# Tuning a minibinder against a ferroxidase

Target, a ferroxidase from Exobasidiomycetes: MSAARLLPRLARPCTLGLRAPAARVALARAMPRAALAHASLPRRSEQLRLYSDHHREPEYVASKVSPEEYHAAADRALDALTDYLELLTEEHPGANMEREAEYSSGVLNLRLGDAGTYVINKQPPNQQIWLSSPTSGPKRFDYDGTHGIWFWSKEGQVTTLKELLDTELSEVFATTVEVDLEGED

Starting binder, 91 residues: SPEEGMTPEERERRRRRLMEQHREFIEDFFRDYLAEYREENGDPGDAEEDAMIREAAEEFVRPFFPDASPEDFDWFVENLIELMRELARRQ

Predicted complex (target, then binder):
């Protein structure tokens, strides 16, 4: 079995919104590199939790949705994110033009040169989005269909996909980054 | 010659840490890979299983460790093969 066969099925069913066999692996297509993992969440996230508080964060709950709903939600997030990151890297290409965003076959690859590569992909069997951050390591984000949010929770801490990317990419690009997971319009 | 500024022991620790951080990804990936393989091909014999596991390991390492040097790529693949063999025995 070639990599092209595995990757097409995982990405294509997800991208088209058609129901796909979950076992047709999210990782079957060629995906770019992941890089070194780093560090815990920024202190700013902790501060926001306190201030939004009333003694708790919004409680996100992983929804069990239809495959069609999962793919629609995941494709919306990754398509919007790709469009944003393409513009971001065009405006901030790095000293050697090394920064690039590429979305292919359900895998979003954000290459940042010496800062490493973010790999973000759909994982239909778990109804998740997987992210491998060169800064903070791998995360798996569940979907909360009630709030329309991709979130990750570990050891009592909750982070959204947007929050993680905004925080980490703002540091990498040394400017305010606010990613778009909703799309324009 | 060794990686710039890194001893063989430091390099080994870093690579094992990366694998450890991705363990749940590796387990879920291989569970799904193996289920699809069996659906399409039935249970493999020993040599067929070895080839399938090597292919699965390469298909994980390439996208999830995209910055790996050729030497680190081979190291990750060989270590994932060990882990995936263990996982296959449990399924």
């Amino acid at each position: 079995m070639s990599a092209a066969r595995l990757l097409p099925r995982l990405a294509r069913p997800c991208t088209l919104g058609l129901r796909a066999p979950a076992a047709r692996v999210a990782l079957a297509r060629a995906m770019p590199r992941a890089a070194l993992a780093h560090a815990s969440l920024p202190r700013r996230s902790e501060q926001l939790r306190l201030y939004s508080d009333h003694h708790r964060e919004p409680e996100y709950v992983a929804s069990k949705v239809s495959p069609e709903e999962y793919h629609a939600a995941a494709d919306r997030a990754l398509d919007a994110l790709t469009d944003y990151l393409e513009l971001l890297t065009e405006e901030h290409p790095g000293a050697n033009m090394e920064r690039e965003a590429e979305y292919s076959s359900g895998v979003l690859n954000l290459r940042l040169g010496d800062a490493g590569t973010y790999v973000i992909n759909k994982q239909p069997p778990n109804q998740q989005i997987w992210l491998s951050s060169p800064t903070s390591g791998p995360k798996r984000f569940d979907y909360d269909g009630t709030h329309g949010i991709w979130f990750w929770s570990k050891e009592g801490q909750v982070t959204t996909l947007k929050e993680l990317l905004d925080t980490e990419l703002s540091e990498v690009f040394a400017t305010t980054v606010e990613v778009d997971l909703e799309g324009e319009d | 010659s060794p990686e710039e500024g890194m001893t063989p022991e430091e390099r080994e620790r870093r690579r094992r840490r990366l694998m450890e951080q991705h363990r749940e990804f590796i387990e879920d990936f291989f569970r799904d890979y193996l289920a699809e393989y069996r659906e399409e091909n039935g249970d493999p014999g020993d040599a067929e299983e070895d080839a399938m596991i090597r292919e699965a390991a390469e298909e994980f390492v390439r996208p999830f460790f995209p910055d790996a040097s050729p030497e680190d790529f081979d190291w990750f693949v060989e270590n994932l093969i060990e882990l995936m063999r263990e996982l296959a025995r449990r399924q």

The site lies mostly on target strands and includes T117, V119, W130, S132, P138 and R140, with P125 in a helix. The binder meets it with helix 1, helix 2 and a loop. All structures and outcomes here come from computation, not experiment. Each step mutates the parent sequence, the best binder so far, and only improvements are kept.

## Step 1: L to G at position 18

Q: True or false: L to G at position 18 would boost affinity.

A: False; predicted affinity goes down. Binder L18 has no steady target contact, yet the variant cannot be placed confidently. Glycine's flexibility may destabilize helix 1.

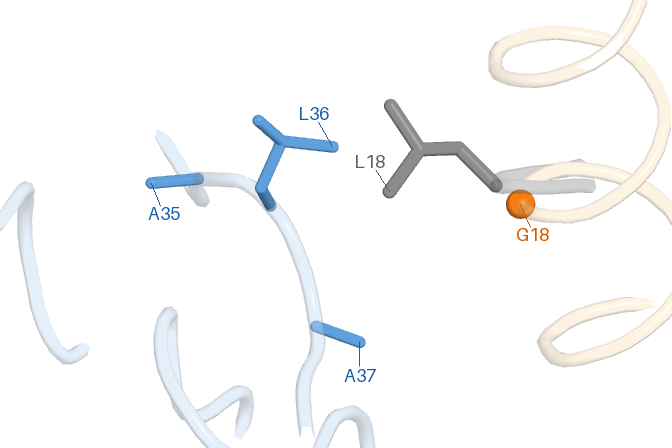
L to G at position 18 overlaid on the parent pose, with the old side chain gray, the new orange, and target A35, L36 and A37 blue. Here and below, any dashes link polar atoms that lie close in one sampled model; the text counts only contacts that most of the models share.

## Step 2: P to I at position 66

Q: What is P to I at position 66 likely to do to binding?

A: Likely diminish it. Binder P66 rests against target T117 and V119, whereas isoleucine leaves the pose uncertain. Proline's rigid ring may shape this loop.

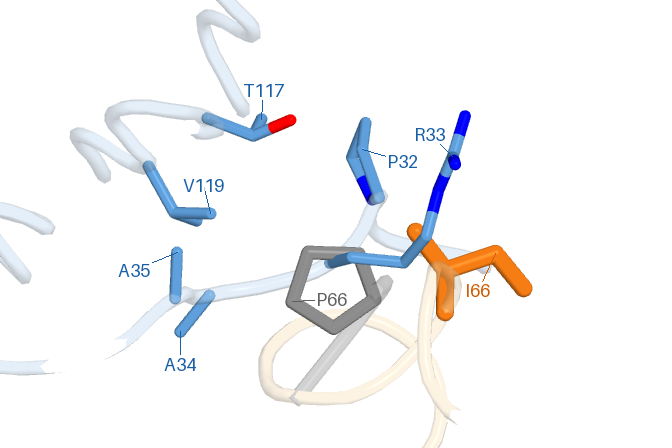
P to I at position 66 overlaid on the parent pose, near target T117 and V119.

## Step 3: F to M at position 25

Q: Hypothetically, would F to M at position 25 make binding worse or better?

A: Neither, as modelled. Binder F25 lies against target W130, P138, K139 and R140. Methionine keeps all but K139 in a different pose, suggesting that another large hydrophobic group can serve.

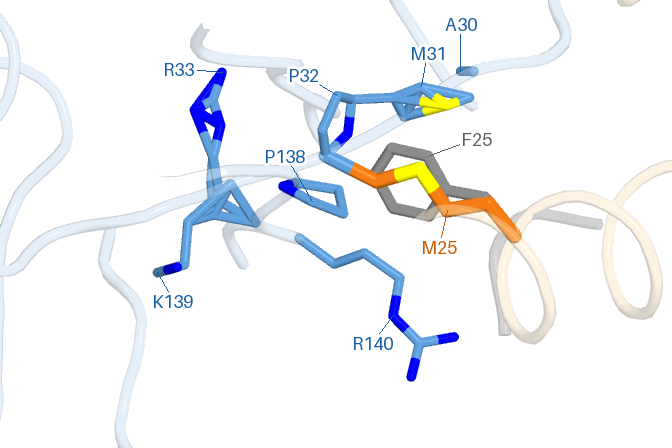
F to M at position 25, near target P138, K139 and R140.

## Step 4: P to I at position 63

Q: Does P to I at position 63 outperform the parent sequence?

A: Yes, by a large predicted margin, and it is kept. Binder P63 only grazes target V119, while isoleucine settles against target V107. The pose shifts, and binder E24 adds contact with target R140. Better hydrophobic packing probably helps, as may removing a proline from helix 2.

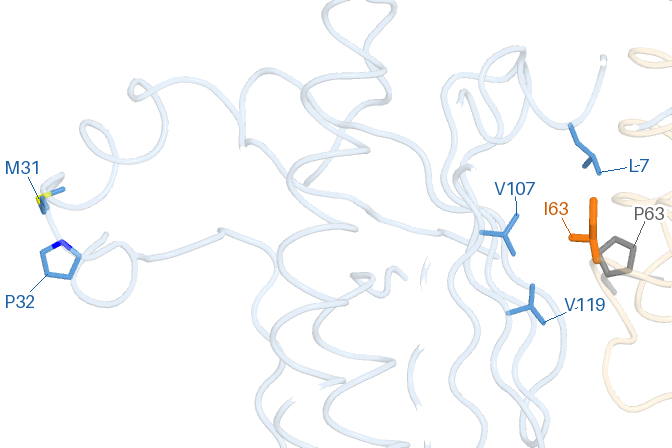
P to I at position 63, near target V107 and V119.

## Step 5: E to D at position 59

Q: I'm deciding whether to order E to D at position 59. Does it bind better or worse?

A: Neither; the prediction is about the same. The pose moves, but neither acid makes steady target contact from this spot on helix 2.

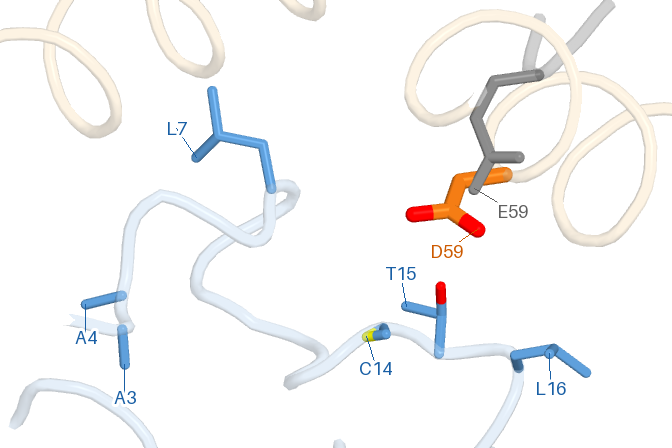
E to D at position 59, near target L7, C14 and L16.

## Step 6: F to Y at position 29

Q: Could you tell me whether F to Y at position 29 is likely to hurt the interaction?

A: No, it probably stays the same. Binder F29 brushes target W130, and tyrosine meets it more fully in a shifted pose, to no evident benefit.

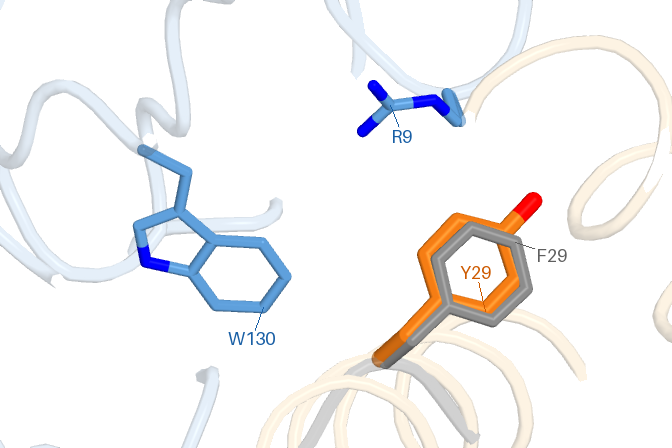
F to Y at position 29, near target R9 and W130.

## Step 7: D to K at position 28

Q: True or false: D to K at position 28 would raise affinity.

A: False; predicted affinity falls sharply. Binder D28 forms a salt bridge with target R140, hydrogen bonds to N126 and touches W130. With lysine, no reliable pose emerges, plausibly because repulsion replaces the attraction to R140.

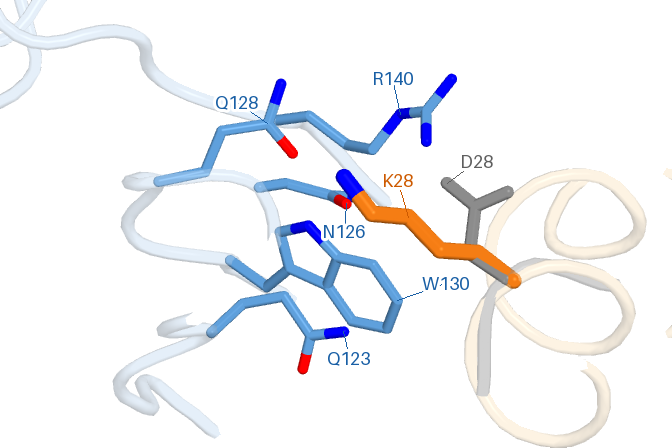
D to K at position 28 overlaid on the parent pose, near target N126, W130 and R140.

## Step 8: D to N at position 32

Q: What is D to N at position 32 likely to do?

A: Likely enhance binding, so it joins I63 in the parent sequence. Both side chains touch target P125, but the hydrogen bond moves from target Q123 to N126. The pose shifts, and binder D67 loses its bond to the backbone of target T117. A neutral amide, which both donates and accepts hydrogen bonds, may suit this uncharged patch.

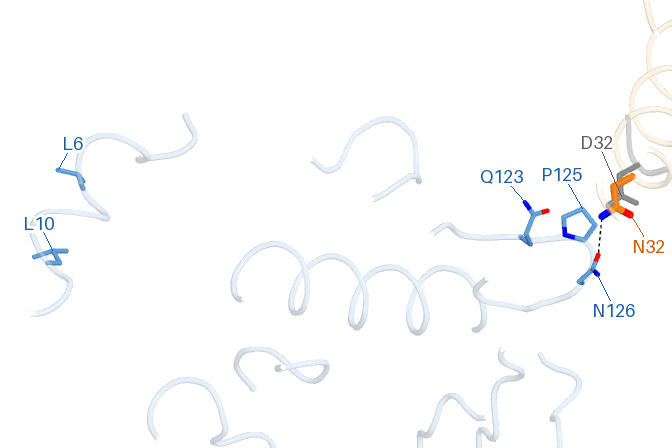
D to N at position 32, near target Q123, P125 and N126.

## Step 9: E to D at position 24

Q: Would E to D at position 24 make this a worse binder or a better one?

A: Neither, by prediction. The shorter acid keeps the salt bridge to target R140 as the pose adjusts, so length seems to matter little.

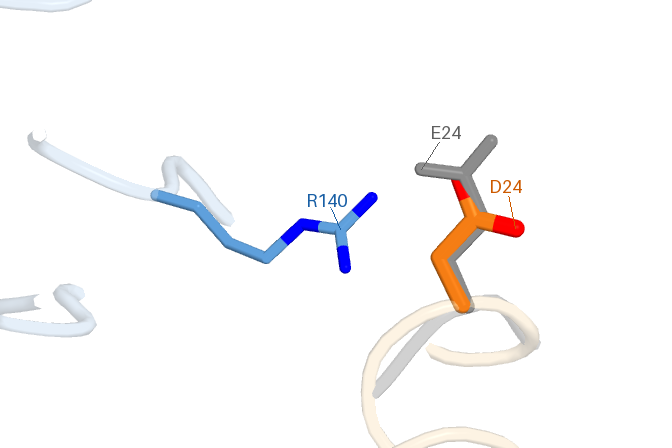
E to D at position 24, beside target R140.

## Step 10: E to R at position 24

Q: Does E to R at position 24 outperform the parent sequence?

A: No, it is predicted to underperform badly. Arginine still touches target R140, but the salt bridge gives way to two neighboring positive charges. Their repulsion likely outweighs the bond binder D67 regains with the backbone of target T117.

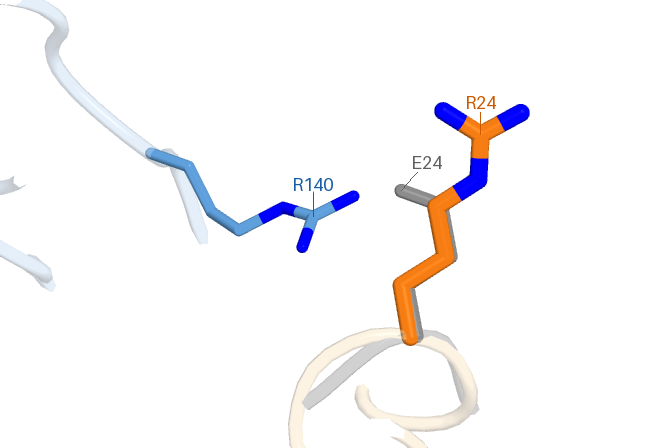
E to R at position 24, beside target R140.

## Step 11: G to D at position 45

Q: If I order G to D at position 45, should I expect better or worse binding?

A: Expect about the same. Neither residue makes steady target contact from this binder loop.

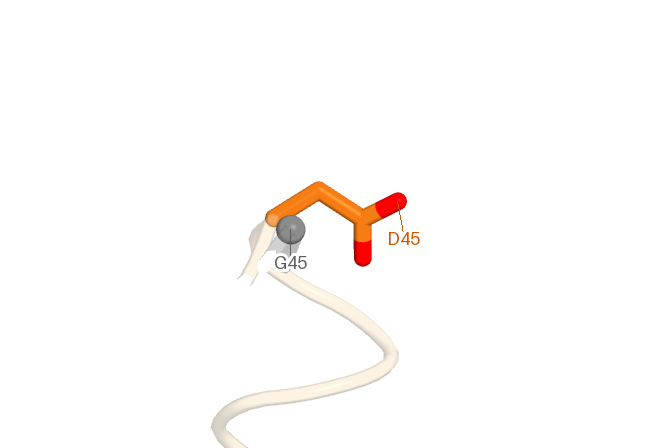
G to D at position 45, with no target residue close enough to draw.

## Step 12: F to Y at position 64

Q: Could you say whether F to Y at position 64 is likely to hurt?

A: No, binding probably holds steady. Tyrosine keeps the phenylalanine's contacts with target N121 and W130, reaches V119 and hydrogen bonds to N121. In the shifted pose, binder N32 gains a bond to target Q123 while binder Q21 leaves target P138, so the changes may cancel.

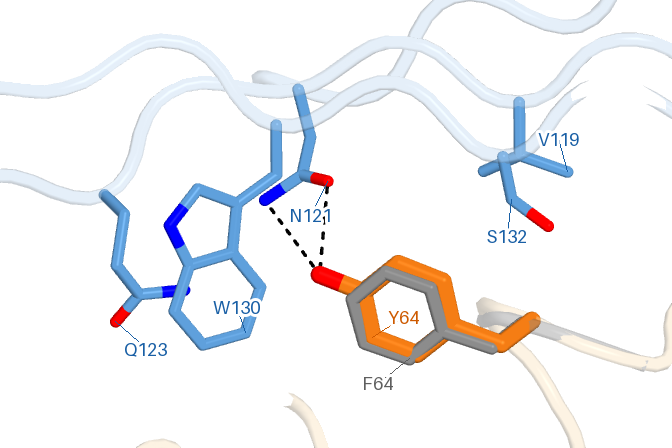
F to Y at position 64, near target V119, N121 and W130.

## Step 13: F to V at position 29

Q: True or false: F to V at position 29 would boost affinity.

A: False; computed affinity drops. Binder F29 now sits against target W130, and valine keeps that contact and adds target L10. Binder E24 and D67 gain backbone hydrogen bonds to target R140 and T117, but binder F25 loses target L131. Since tyrosine is tolerated, an aromatic ring may support this region better than small valine.

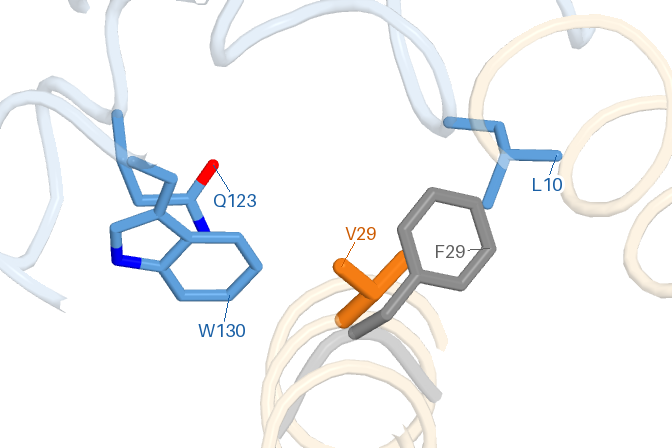
F to V at position 29, near target L10, Q123 and W130.

## Step 14: Q to R at position 21

Q: What is Q to R at position 21 likely to do to binding?

A: Likely nothing. Binder Q21 leans on target P138, while arginine instead hydrogen bonds to the backbone of target S136. Binder D67 also regains its backbone bond to target T117, apparently making an even trade overall.

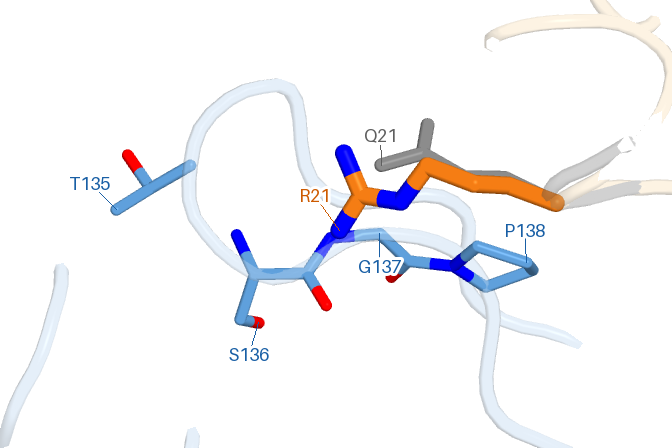
Q to R at position 21, near target S136 and P138.

## Step 15: E to Q at position 24

Q: Hypothetically, would E to Q at position 24 worsen or improve binding?

A: Worsen it, as modelled. Glutamine touches and hydrogen bonds to target R140 but cannot form a salt bridge. With aspartate tolerated and arginine far worse, negative charge appears to be what counts.

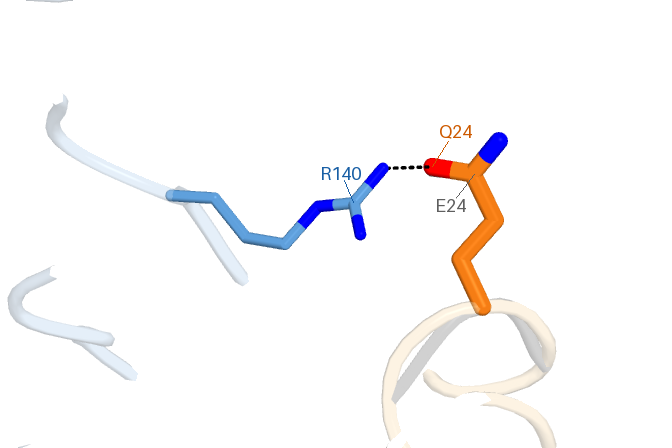
E to Q at position 24, beside target R140.

## Step 16: Q to E at position 21

Q: Does Q to E at position 21 outperform the parent sequence?

A: No, they are predicted to perform alike. Glutamate only skims target P138 in a shifted pose, suggesting that glutamine's fuller contact contributes little.

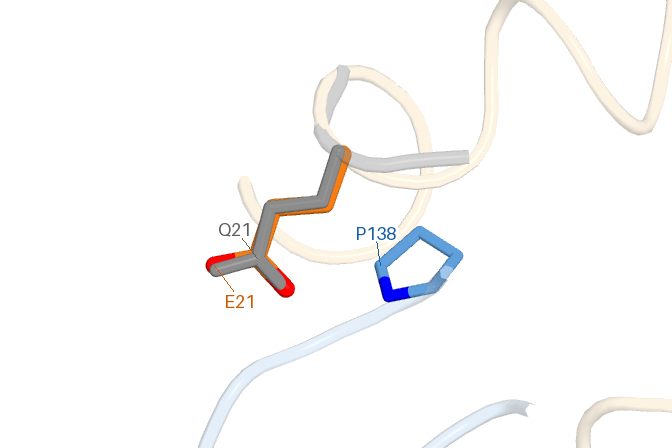
Q to E at position 21, beside target P138.

## What this target wants

The best design carries P to I at position 63 and D to N at position 32. Its modelled interface is confident, and it is predicted to bind far better than the start.

Final sequence: SPEEGMTPEERERRRRRLMEQHREFIEDFFRNYLAEYREENGDPGDAEEDAMIREAAEEFVRIFFPDASPEDFDWFVENLIELMRELARRQ

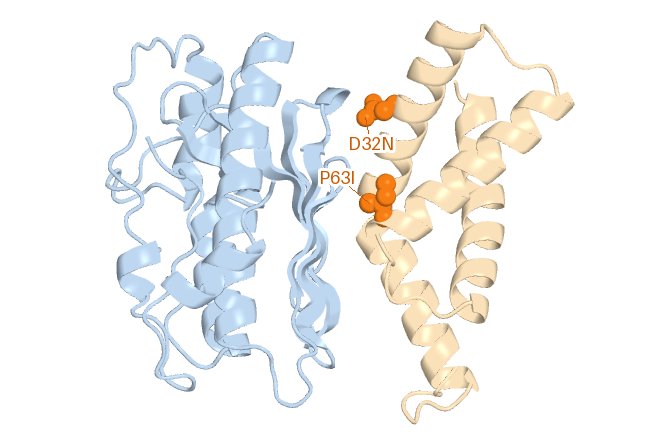
The final complex, with the target pale blue, the binder pale orange and the mutated side chains as orange spheres.

The predictions favor acids at binder positions 24 and 28, facing target R140. Around target W130, they favor a large hydrophobic side chain at binder position 25 and aromatic rings at 29 and 64. They also favor hydrophobic I63 against target V107, neutral N32 beside target P125 and N126, and P66 over target T117 and V119. Binder H22 and D67 hydrogen bond to target S132 and T117 but are untested, while positions 21, 45 and 59 tolerate the mutations tried.

In the binder, the predictions argue against positive charge at 24 or 28, a neutral amide at 24, valine at 29, glycine at 18 and isoleucine at 66. Extra contacts alone do not guarantee better predicted binding.